# Binder replacements at a strand and loop site of a pentapeptide repeat protein

A lone tryptophan lay in a loop at one end of the site. Near it ran a strand in which charged and nonpolar residues alternated, followed by a stretch bearing two phenylalanines. This surface belonged to the target, a pentapeptide repeat-containing protein from Streptomyces canus, possibly represented here by a single domain.

Target sequence: MRYAPAEPRPVPDRLPGTRVPGHTECLAHLADPDRAAYLAGLRPGADIDHRFTPFTHALLDALLDALRDPATGHPRLGSAWFEAATFERDAGFESATFKGDAWFRAATFERVAWFESATFECADRLGPLVCVGRVNLSGAVFGAPVTLSIAARRLECRRTRWSSTAEVRLRYATVDFSHAVFE

Starting minibinder, 66 residues: GVTVEVEEEEDDDDELTITYDIIIRASSAEDLDEGVKMAEEIMKEIRKKHKGKADIIKNIIIDPNQ

In silico complex, binder last:
């Protein structure tokens, strides 16, 4: 995490994550029983708000498991707000369906952001985000016009499906669009 | 169809980052793959010219009606 000036209007190294409703802490900092209760209350298709939350690999897996659609076996989210969230190690969003917003503005990914076969039904933007490693969107489906803004080492977009126009803004990354389908 | 255009924004001196936008417009997967390969060769030349200090933004436009 890059250090920000702390003098006038200091920006702390770790901003508090968005509080879970009914609690004073974000998902990452809840006591275990409170976190378990929150997760047990989630249903596939739920809107979630975990902006500014520091996700371990295991915490993200637990969240997405709580949103798993039993009909498909895969996570299903309504609008998902991960603005300024951080993702330790790999972030596994494989095969997730985002029915609404997929808000990753200012999100940072430590290694690989796995979006293989994810579906973005209505999202109009992904990013601007920073991934130290690679972003794997192979097999992903974009149901609406979208702008992707990604700083990463590599963007993989093999076999992607694009229902409309797209703008993909890349900093540093190599990119692979092999076998993409433009509808 | 595929087009690849390069736009350069010059700095005041050699110690500042020079920004290049490489704009790839394509209407099919085959054309996009070709455009990306062309852009990668252009990026290699830009990096060589500036000893790796250029800031390069690729802007890929997917537009089936192109």
């Amino acid at each position: 995490m890059r250090y920000a000036p702390a003098e006038p209007r200091p920006v702390p190294d770790r901003l508090p994550g968005t509080r879970v409703p009914g609690h004073t802490e974000c998902l990452a900092h809840l006591a275990d029983p409170d976190r378990a209760a929150y997760l047990a209350g989630l249903r596939p298709g739920a809107d979630i708000d975990h902006r500014f939350t520091p996700f371990t690999h295991a915490l993200l897996d637990a969240l997405l498991d709580a949103l798993r659609d039993p009909a498909t076996g895969h996570p299903r989210l309504g609008s998902a707000w991960f603005e300024a969230a951080t993702f330790e190690r790999d972030a596994g969003f494989e095969s997730a369906t985002f029915k609404g917003d997929a808000w990753f503005r200012a999100a940072t990914f430590e290694r690989v952001a796995w979006f293989e076969s994810a579906t973005f039904e209505c999202a109009d933007r992904l990013g601007p985000l920073v991934c130290v490693g690679r972003v794997n969107l192979s097999g992903a489906v974009f149901g609406a016009p979208v702008t992707l803004s990604i700083a990463a080492r590599r963007l993989e977009c093999r076999r992607t499906r694009w229902s409309s126009t797209a703008e993909v803004r890349l900093r540093y990354a190599t990119v692979d669009f092999s076998h993409a389908v433009f509808e | 169809g595929v087009t690849v255009e390069v736009e350069e924004e010059e700095d005041d001196d050699d110690e500042l980052t020079i920004t290049y936008d490489i704009i790839i417009r394509a209407s099919s997967a085959e054309d996009l793959d070709e455009g990306v390969k062309m852009a990668e060769e252009i990026m290699k030349e830009i990096r060589k010219k500036h000893k790796g200090k250029a800031d390069i933004i690729k802007n890929i436009i997917i537009d089936p009606n192109q």

All structures were computed, and each reported effect came from a model's assessment of the interface, with nothing measured.

In the starting complex, the binder's third strand paired with the target through backbone hydrogen bonds, joining Lys58, Ile60 and Ile62 to target Leu170, Val168 and Ala166, respectively. Ile62 also rested against the target's tryptophan, Trp162. The binder's helix covered target Val175, Phe177, Ala180 and Phe182. Each step was built on, and compared with, the best design so far, called the reference.

## Step 1: I57V and D63K

With I57V and D63K, the modelled interaction got weaker. On the binder's third strand, Ile57 had leaned against target Arg171, while Asp63 had only grazed target Thr165. The variant had no reliable docked arrangement, so its contacts could not be read. Valine may have been too short to cover the arginine, but the charge reversal could equally have been responsible. Neither replacement was kept.

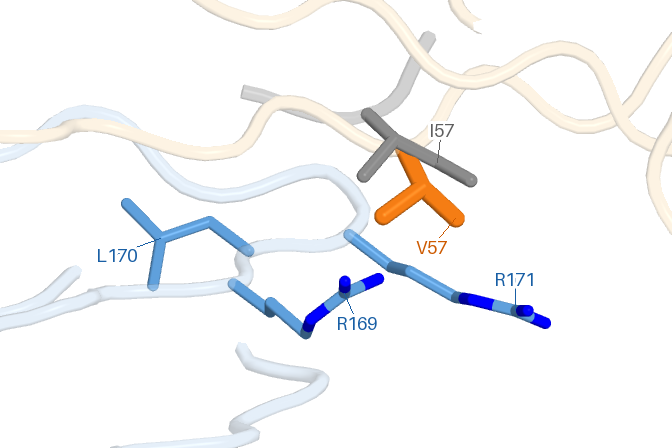
I57V near target Arg169, Leu170 and Arg171, with the old side chain gray, the new one orange and target residues blue. In every panel, a dashed line is a polar contact in that particular model; some don't hold up in repeat predictions, and the text doesn't count them.

## Step 2: I61A

I61A was predicted to destabilize the complex. Binder Ile61 had made only marginal contact with target Ala166 and Glu167, yet the alanine variant could not be placed with confidence. Branched side chains favor strands, so isoleucine may have helped hold the pairing segment in shape. Ile61 stayed.

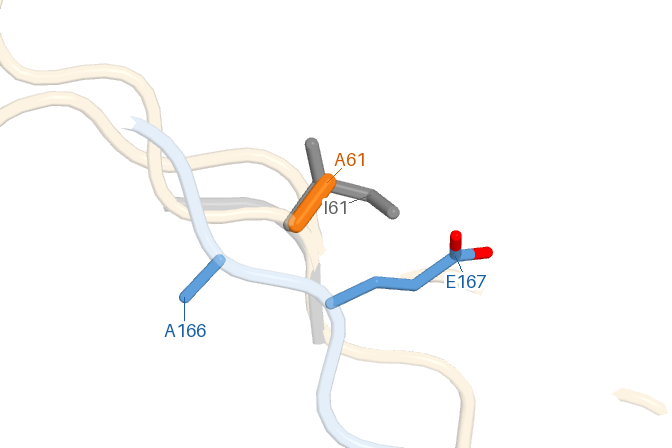
I61A beside target Ala166 and Glu167.

## Step 3: I57E and K58F

The design carrying I57E and K58F was expected to be a much weaker binder. Ile57 had covered target Arg171, and Lys58 had lain against target Leu170 while hydrogen bonding to the backbone of target Ala173. No dependable binding geometry remained. A glutamate near arginine might seem attractive, but it removed nonpolar surface just as a bulky ring arrived next door. The effects could not be separated, and both replacements were dropped.

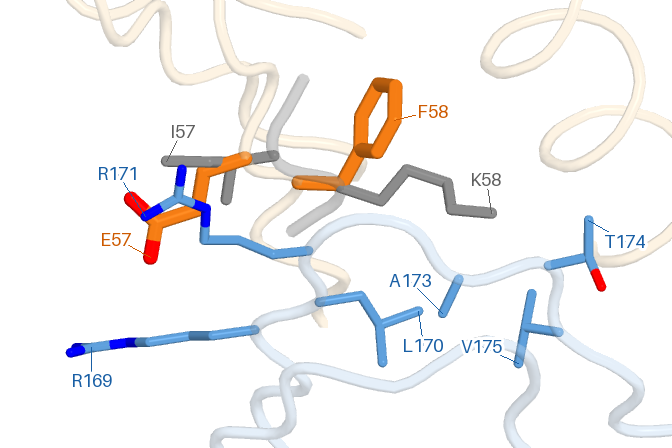
K58F and I57E with target Arg169, Leu170, Arg171, Ala173, Thr174 and Val175.

## Step 4: K58L

K58L made the modelled interaction stronger. Leucine preserved the backbone pairing and side-chain contact with target Leu170, although the hydrogen bond to target Ala173 disappeared. Binder Val36 also shifted from target Val175 to Phe177. This nonpolar spot probably suited a compact hydrocarbon better than a charged lysine, and the earlier phenylalanine may have been too bulky or undermined by Glu57. The variant became the reference.

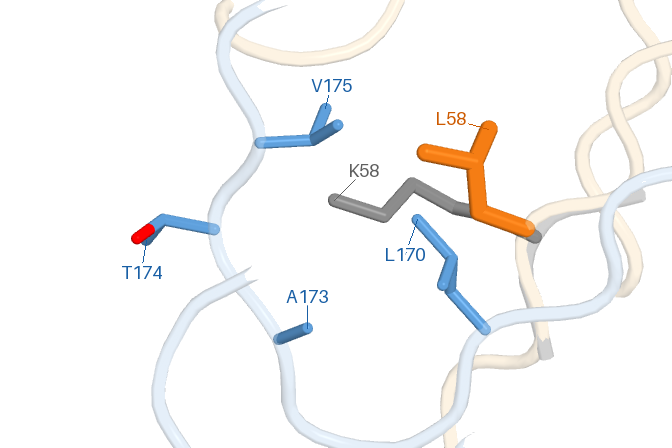
K58L among target Leu170, Ala173, Thr174 and Val175.

## Step 5: D21E

D21E left the predicted stability essentially unchanged. Asp21, on the binder's second strand, had lacked a steady target partner, whereas the longer glutamate formed a salt bridge with target Arg169. Exposed ion pairs compete with water, which may explain why the new contact brought no benefit. Asp21 was retained.

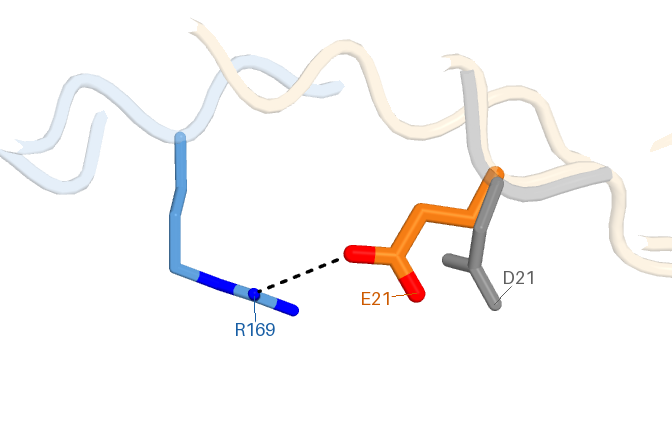
D21E and target Arg169.

## Step 6: T17I and A54V

After T17I and A54V, the modelled interaction was about as strong as before. Both positions lay in binder loops and had no lasting target contact with either side chain, so the added nonpolar surface apparently had nothing to cover. The reference stood.

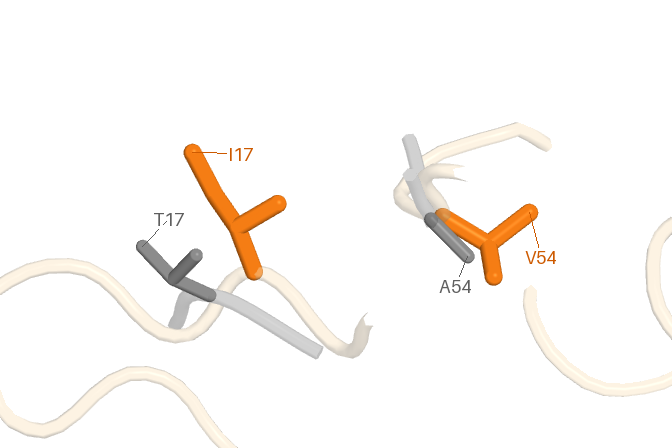
T17I and A54V, with no target residue near enough to be drawn.

## Step 7: L16D and S28T

L16D with S28T was expected to bind about as well as the reference. Binder loop position 16 had no steady target contact as leucine or aspartate. At loop position 28, threonine brushed target Phe182 just as serine had. Neither was carried forward from this step.

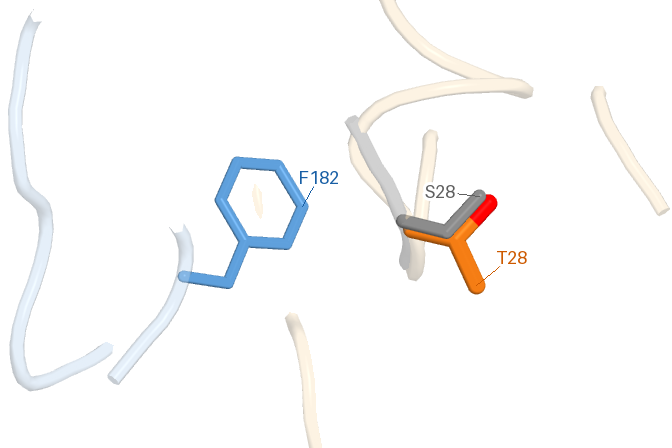
S28T next to target Phe182.

## Step 8: A26S and E40D

Together, A26S and E40D were predicted to destabilize the complex. Ser26, on the second strand, kept alanine's faint contact with target Phe182, but the shorter Asp40 in the helix no longer reached target Val175. Binder Val36 slid back to Val175, and both it and Ile62 lost contact with target Phe177. Poorer coverage of that ring was a plausible cause, though it could not be assigned to either replacement. Both were discarded.

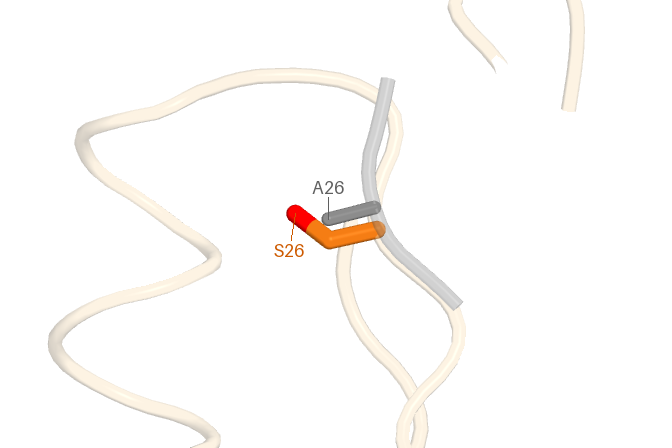
A26S, with no target residue close enough to appear.

## Step 9: I56P

The modelled interaction got much weaker with I56P. Ile56, early in the third strand, had only skimmed target Leu170, Arg171 and Tyr172, and proline still skimmed the first two. However, binder Asp55 lost its salt bridge with Arg171, and Leu32 moved from target Phe177 to Ala180, which Ala29 left. New contacts from binder Asp33 to the backbone of target His179 and from Arg47 to Tyr172 did not compensate. Proline restricts the backbone and lacks an amide hydrogen, so it probably distorted the strand. Ile56 remained.

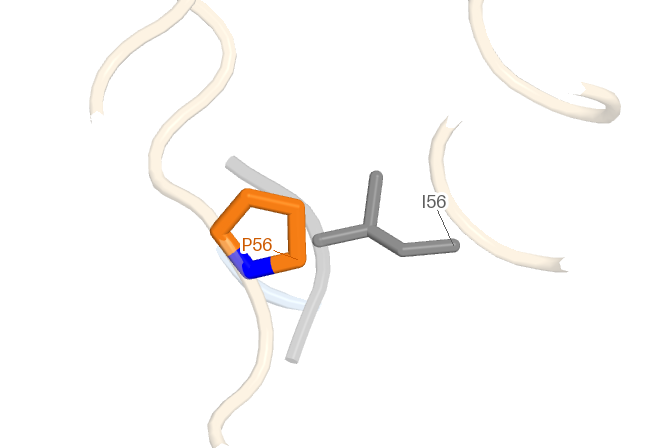
I56P, shown without target residues because none lay close enough.

## Step 10: T19Y and I57L

T19Y and I57L were predicted to stabilize the complex. Position 19, on the second strand, had no steady target contact before or after. Leu57 lay against both target Arg169 and Arg171, where isoleucine had engaged only Arg171. The helix also gained contacts, with Asp33 meeting target Ser178, Val36 adding Val175 and Glu40 meeting Thr174.

Arginine has a hydrocarbon stem that leucine can cover, perhaps better than the valine or glutamate tried earlier. An indirect contribution from Tyr19 remained possible. Both replacements entered the reference.

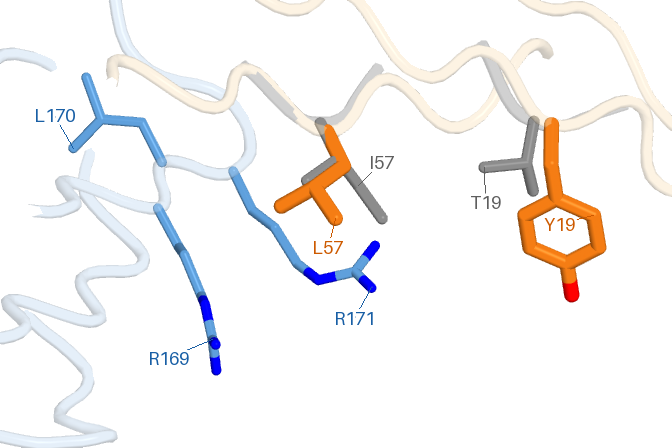
I57L and T19Y with target Arg169, Leu170 and Arg171.

## Step 11: V36L

The V36L variant was expected to be a weaker binder. Val36 in the helix had spanned target Val175 and Phe177, but leucine contacted only Val175. Binder Ala29, Asp33 and Glu40 lost their contacts with target Ala180, Ser178 and Thr174, while Ile61 gained one with Glu167. The larger side chain seemed to prop the helix away from the surface, and valine was kept.

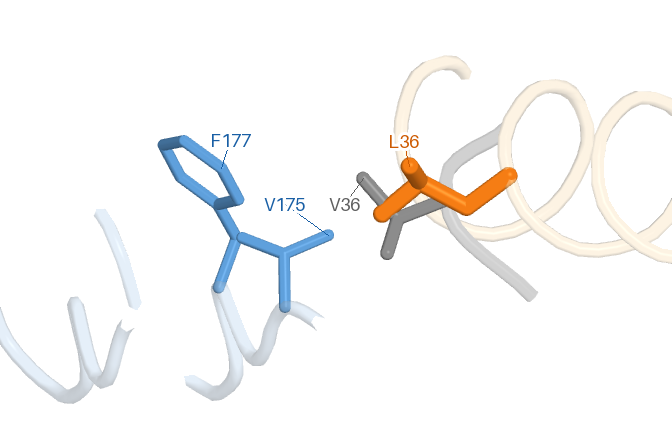
V36L beside target Val175 and Phe177.

## Step 12: R47Y and D55S

R47Y combined with D55S weakened the modelled interaction. Tyrosine gave up the light contact that helix residue Arg47 had made with target Tyr172 and Ala173. Ser55 offered target Arg171 a hydrogen bond in place of a salt bridge. Binder Asp33 and Glu40 also lost contacts, including the Glu40 hydrogen bond to the backbone of target Val175. Removing the charge pair may have mattered, but it was not tested alone. The reference was unchanged.

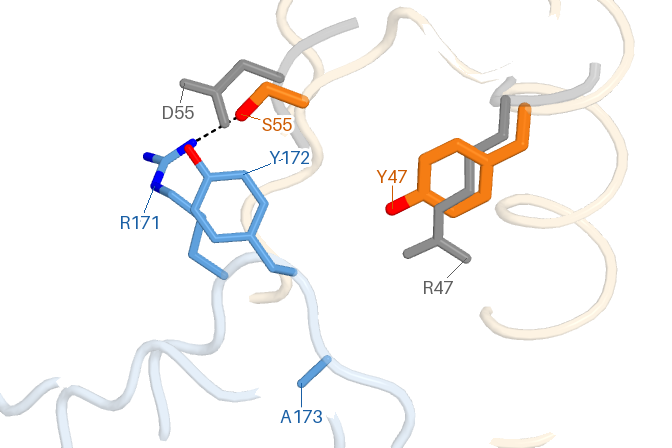
D55S and R47Y near target Arg171, Tyr172 and Ala173.

## Step 13: A29Q and D55N

A29Q and D55N gave a design expected to bind more weakly. In the helix, Gln29 kept alanine's contact with target Ala180, added His179 and hydrogen bonded to the backbone of Phe177. Binder Pro64 also reached target Glu183. Neutral Asn55, however, had no steady hold on target Arg171, and binder Asp33, Val36 and Glu40 parted from target Ser178, Phe177 and Thr174. The lost salt bridge, a displaced helix or both could have outweighed the gains. The pair was set aside.

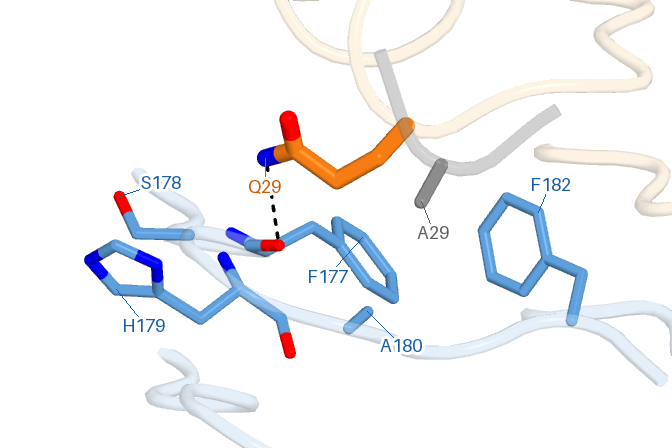
A29Q with target Phe177, Ser178, His179, Ala180 and Phe182.

## Step 14: A54V and N59I

A54V and N59I had no clear effect on predicted stability. Binder position 54 again found no steady partner. On the third strand, Asn59 only lightly touched target Glu167, Val168 and Arg169 in this reference, while isoleucine settled against Glu167 and Arg169. The extra packing may have been offset by placing a nonpolar group beside charges. Neither was adopted.

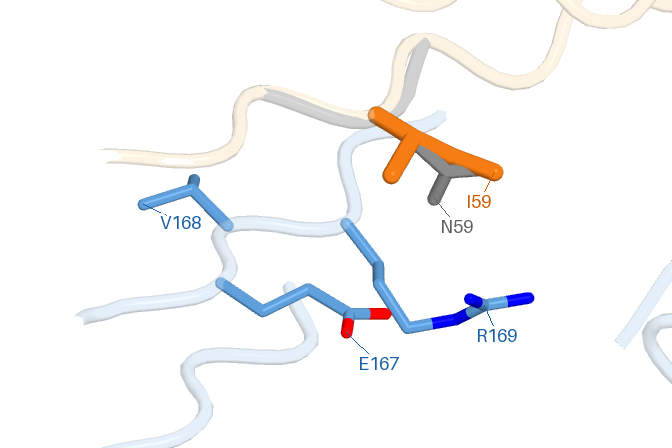
N59I opposite target Glu167, Val168 and Arg169.

## Step 15: V2L and S28T

With V2L and S28T, the modelled interaction got stronger. Position 2, on the binder's first strand, made no steady target contact in either form, and Thr28 merely brushed target Phe182, as serine had. The contacts did not explain the gain. S28T had brought no change when paired with L16D in an earlier reference, so neither replacement could be credited alone. Both were carried forward.

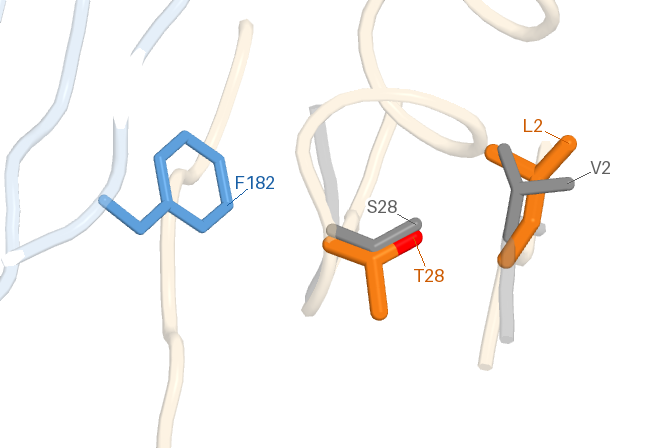
S28T and V2L, with target Phe182.

## Step 16: D55W and I56D

D55W and I56D were predicted to destabilize the complex greatly. Trp55 lay against target Tyr172 at the expense of the salt bridge with Arg171, and Asp56 retained only a slight touch on Tyr172. Binder Asp33, Val36 and Glu40 again lost target Ser178, Phe177 and Thr174. Aspartate is a poor strand former, so a disturbed backbone may have compounded the loss of the ion pair. Both were rejected.

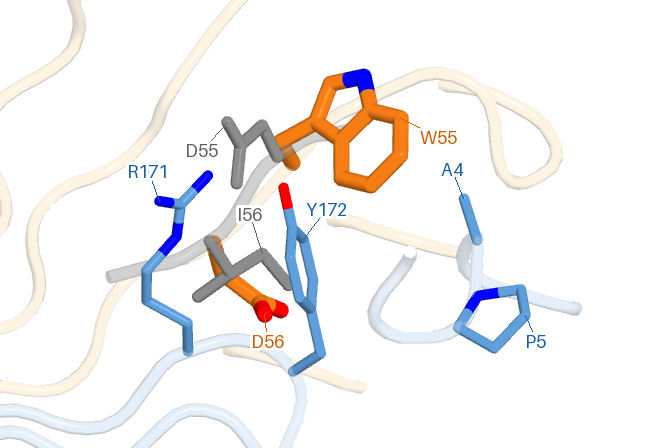
D55W and I56D with target Ala4, Pro5, Arg171 and Tyr172.

## The final design

The reference from step 15 was the best overall, carrying V2L, T19Y, S28T, I57L and K58L. It had a confidently modelled interface and was expected to be a much stronger binder than the starting design.

Final sequence: GLTVEVEEEEDDDDELTIYYDIIIRASTAEDLDEGVKMAEEIMKEIRKKHKGKADILLNIIIDPNQ

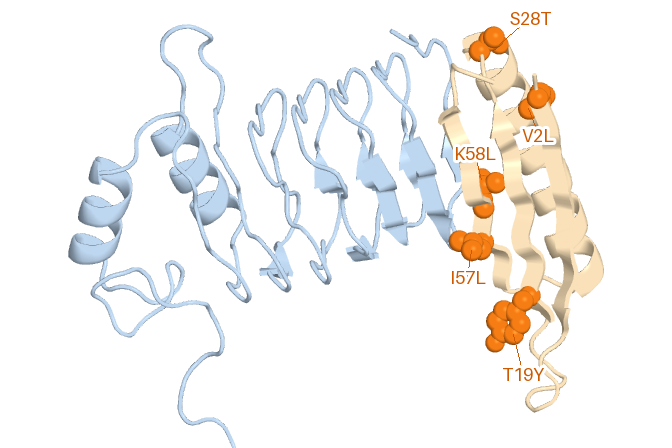
The whole final complex, with the target pale blue, the binder pale orange and side chains that differ from the start as orange spheres.

## What the predictions favored at this site

The predictions favored a binder strand paired with the target's backbone and lined with aliphatic side chains: Leu58 against target Leu170, Ile60 against Phe177, and Ile62 against Trp162, Ala166 and Phe182. Asp55 supplied a negative charge for target Arg171, and every variant lacking it fared worse, though each carried a second replacement. Leucine at 57 belonged to an improving pair, but its arginine contacts were not steady in the final model. There, binder Asn59 hydrogen bonded to target Glu167, and Pro64 met Thr165 and Phe182.

On the helix, the favored arrangement placed small Ala29 against target Ala180, Leu32 over the two phenylalanines and compact Val36 across Val175 and Phe177. Binder Asp33 met target Ser178, while Glu40 was long enough to reach Thr174 and the Val175 backbone.

The clearest replacements to avoid were proline at 56, alanine at 61 and leucine at 36. Even lightly contacting isoleucines in the pairing strand appeared worth preserving, whereas an added salt bridge to target Arg169 or extra nonpolar bulk at binder loop positions 17 and 54 brought no predicted gain.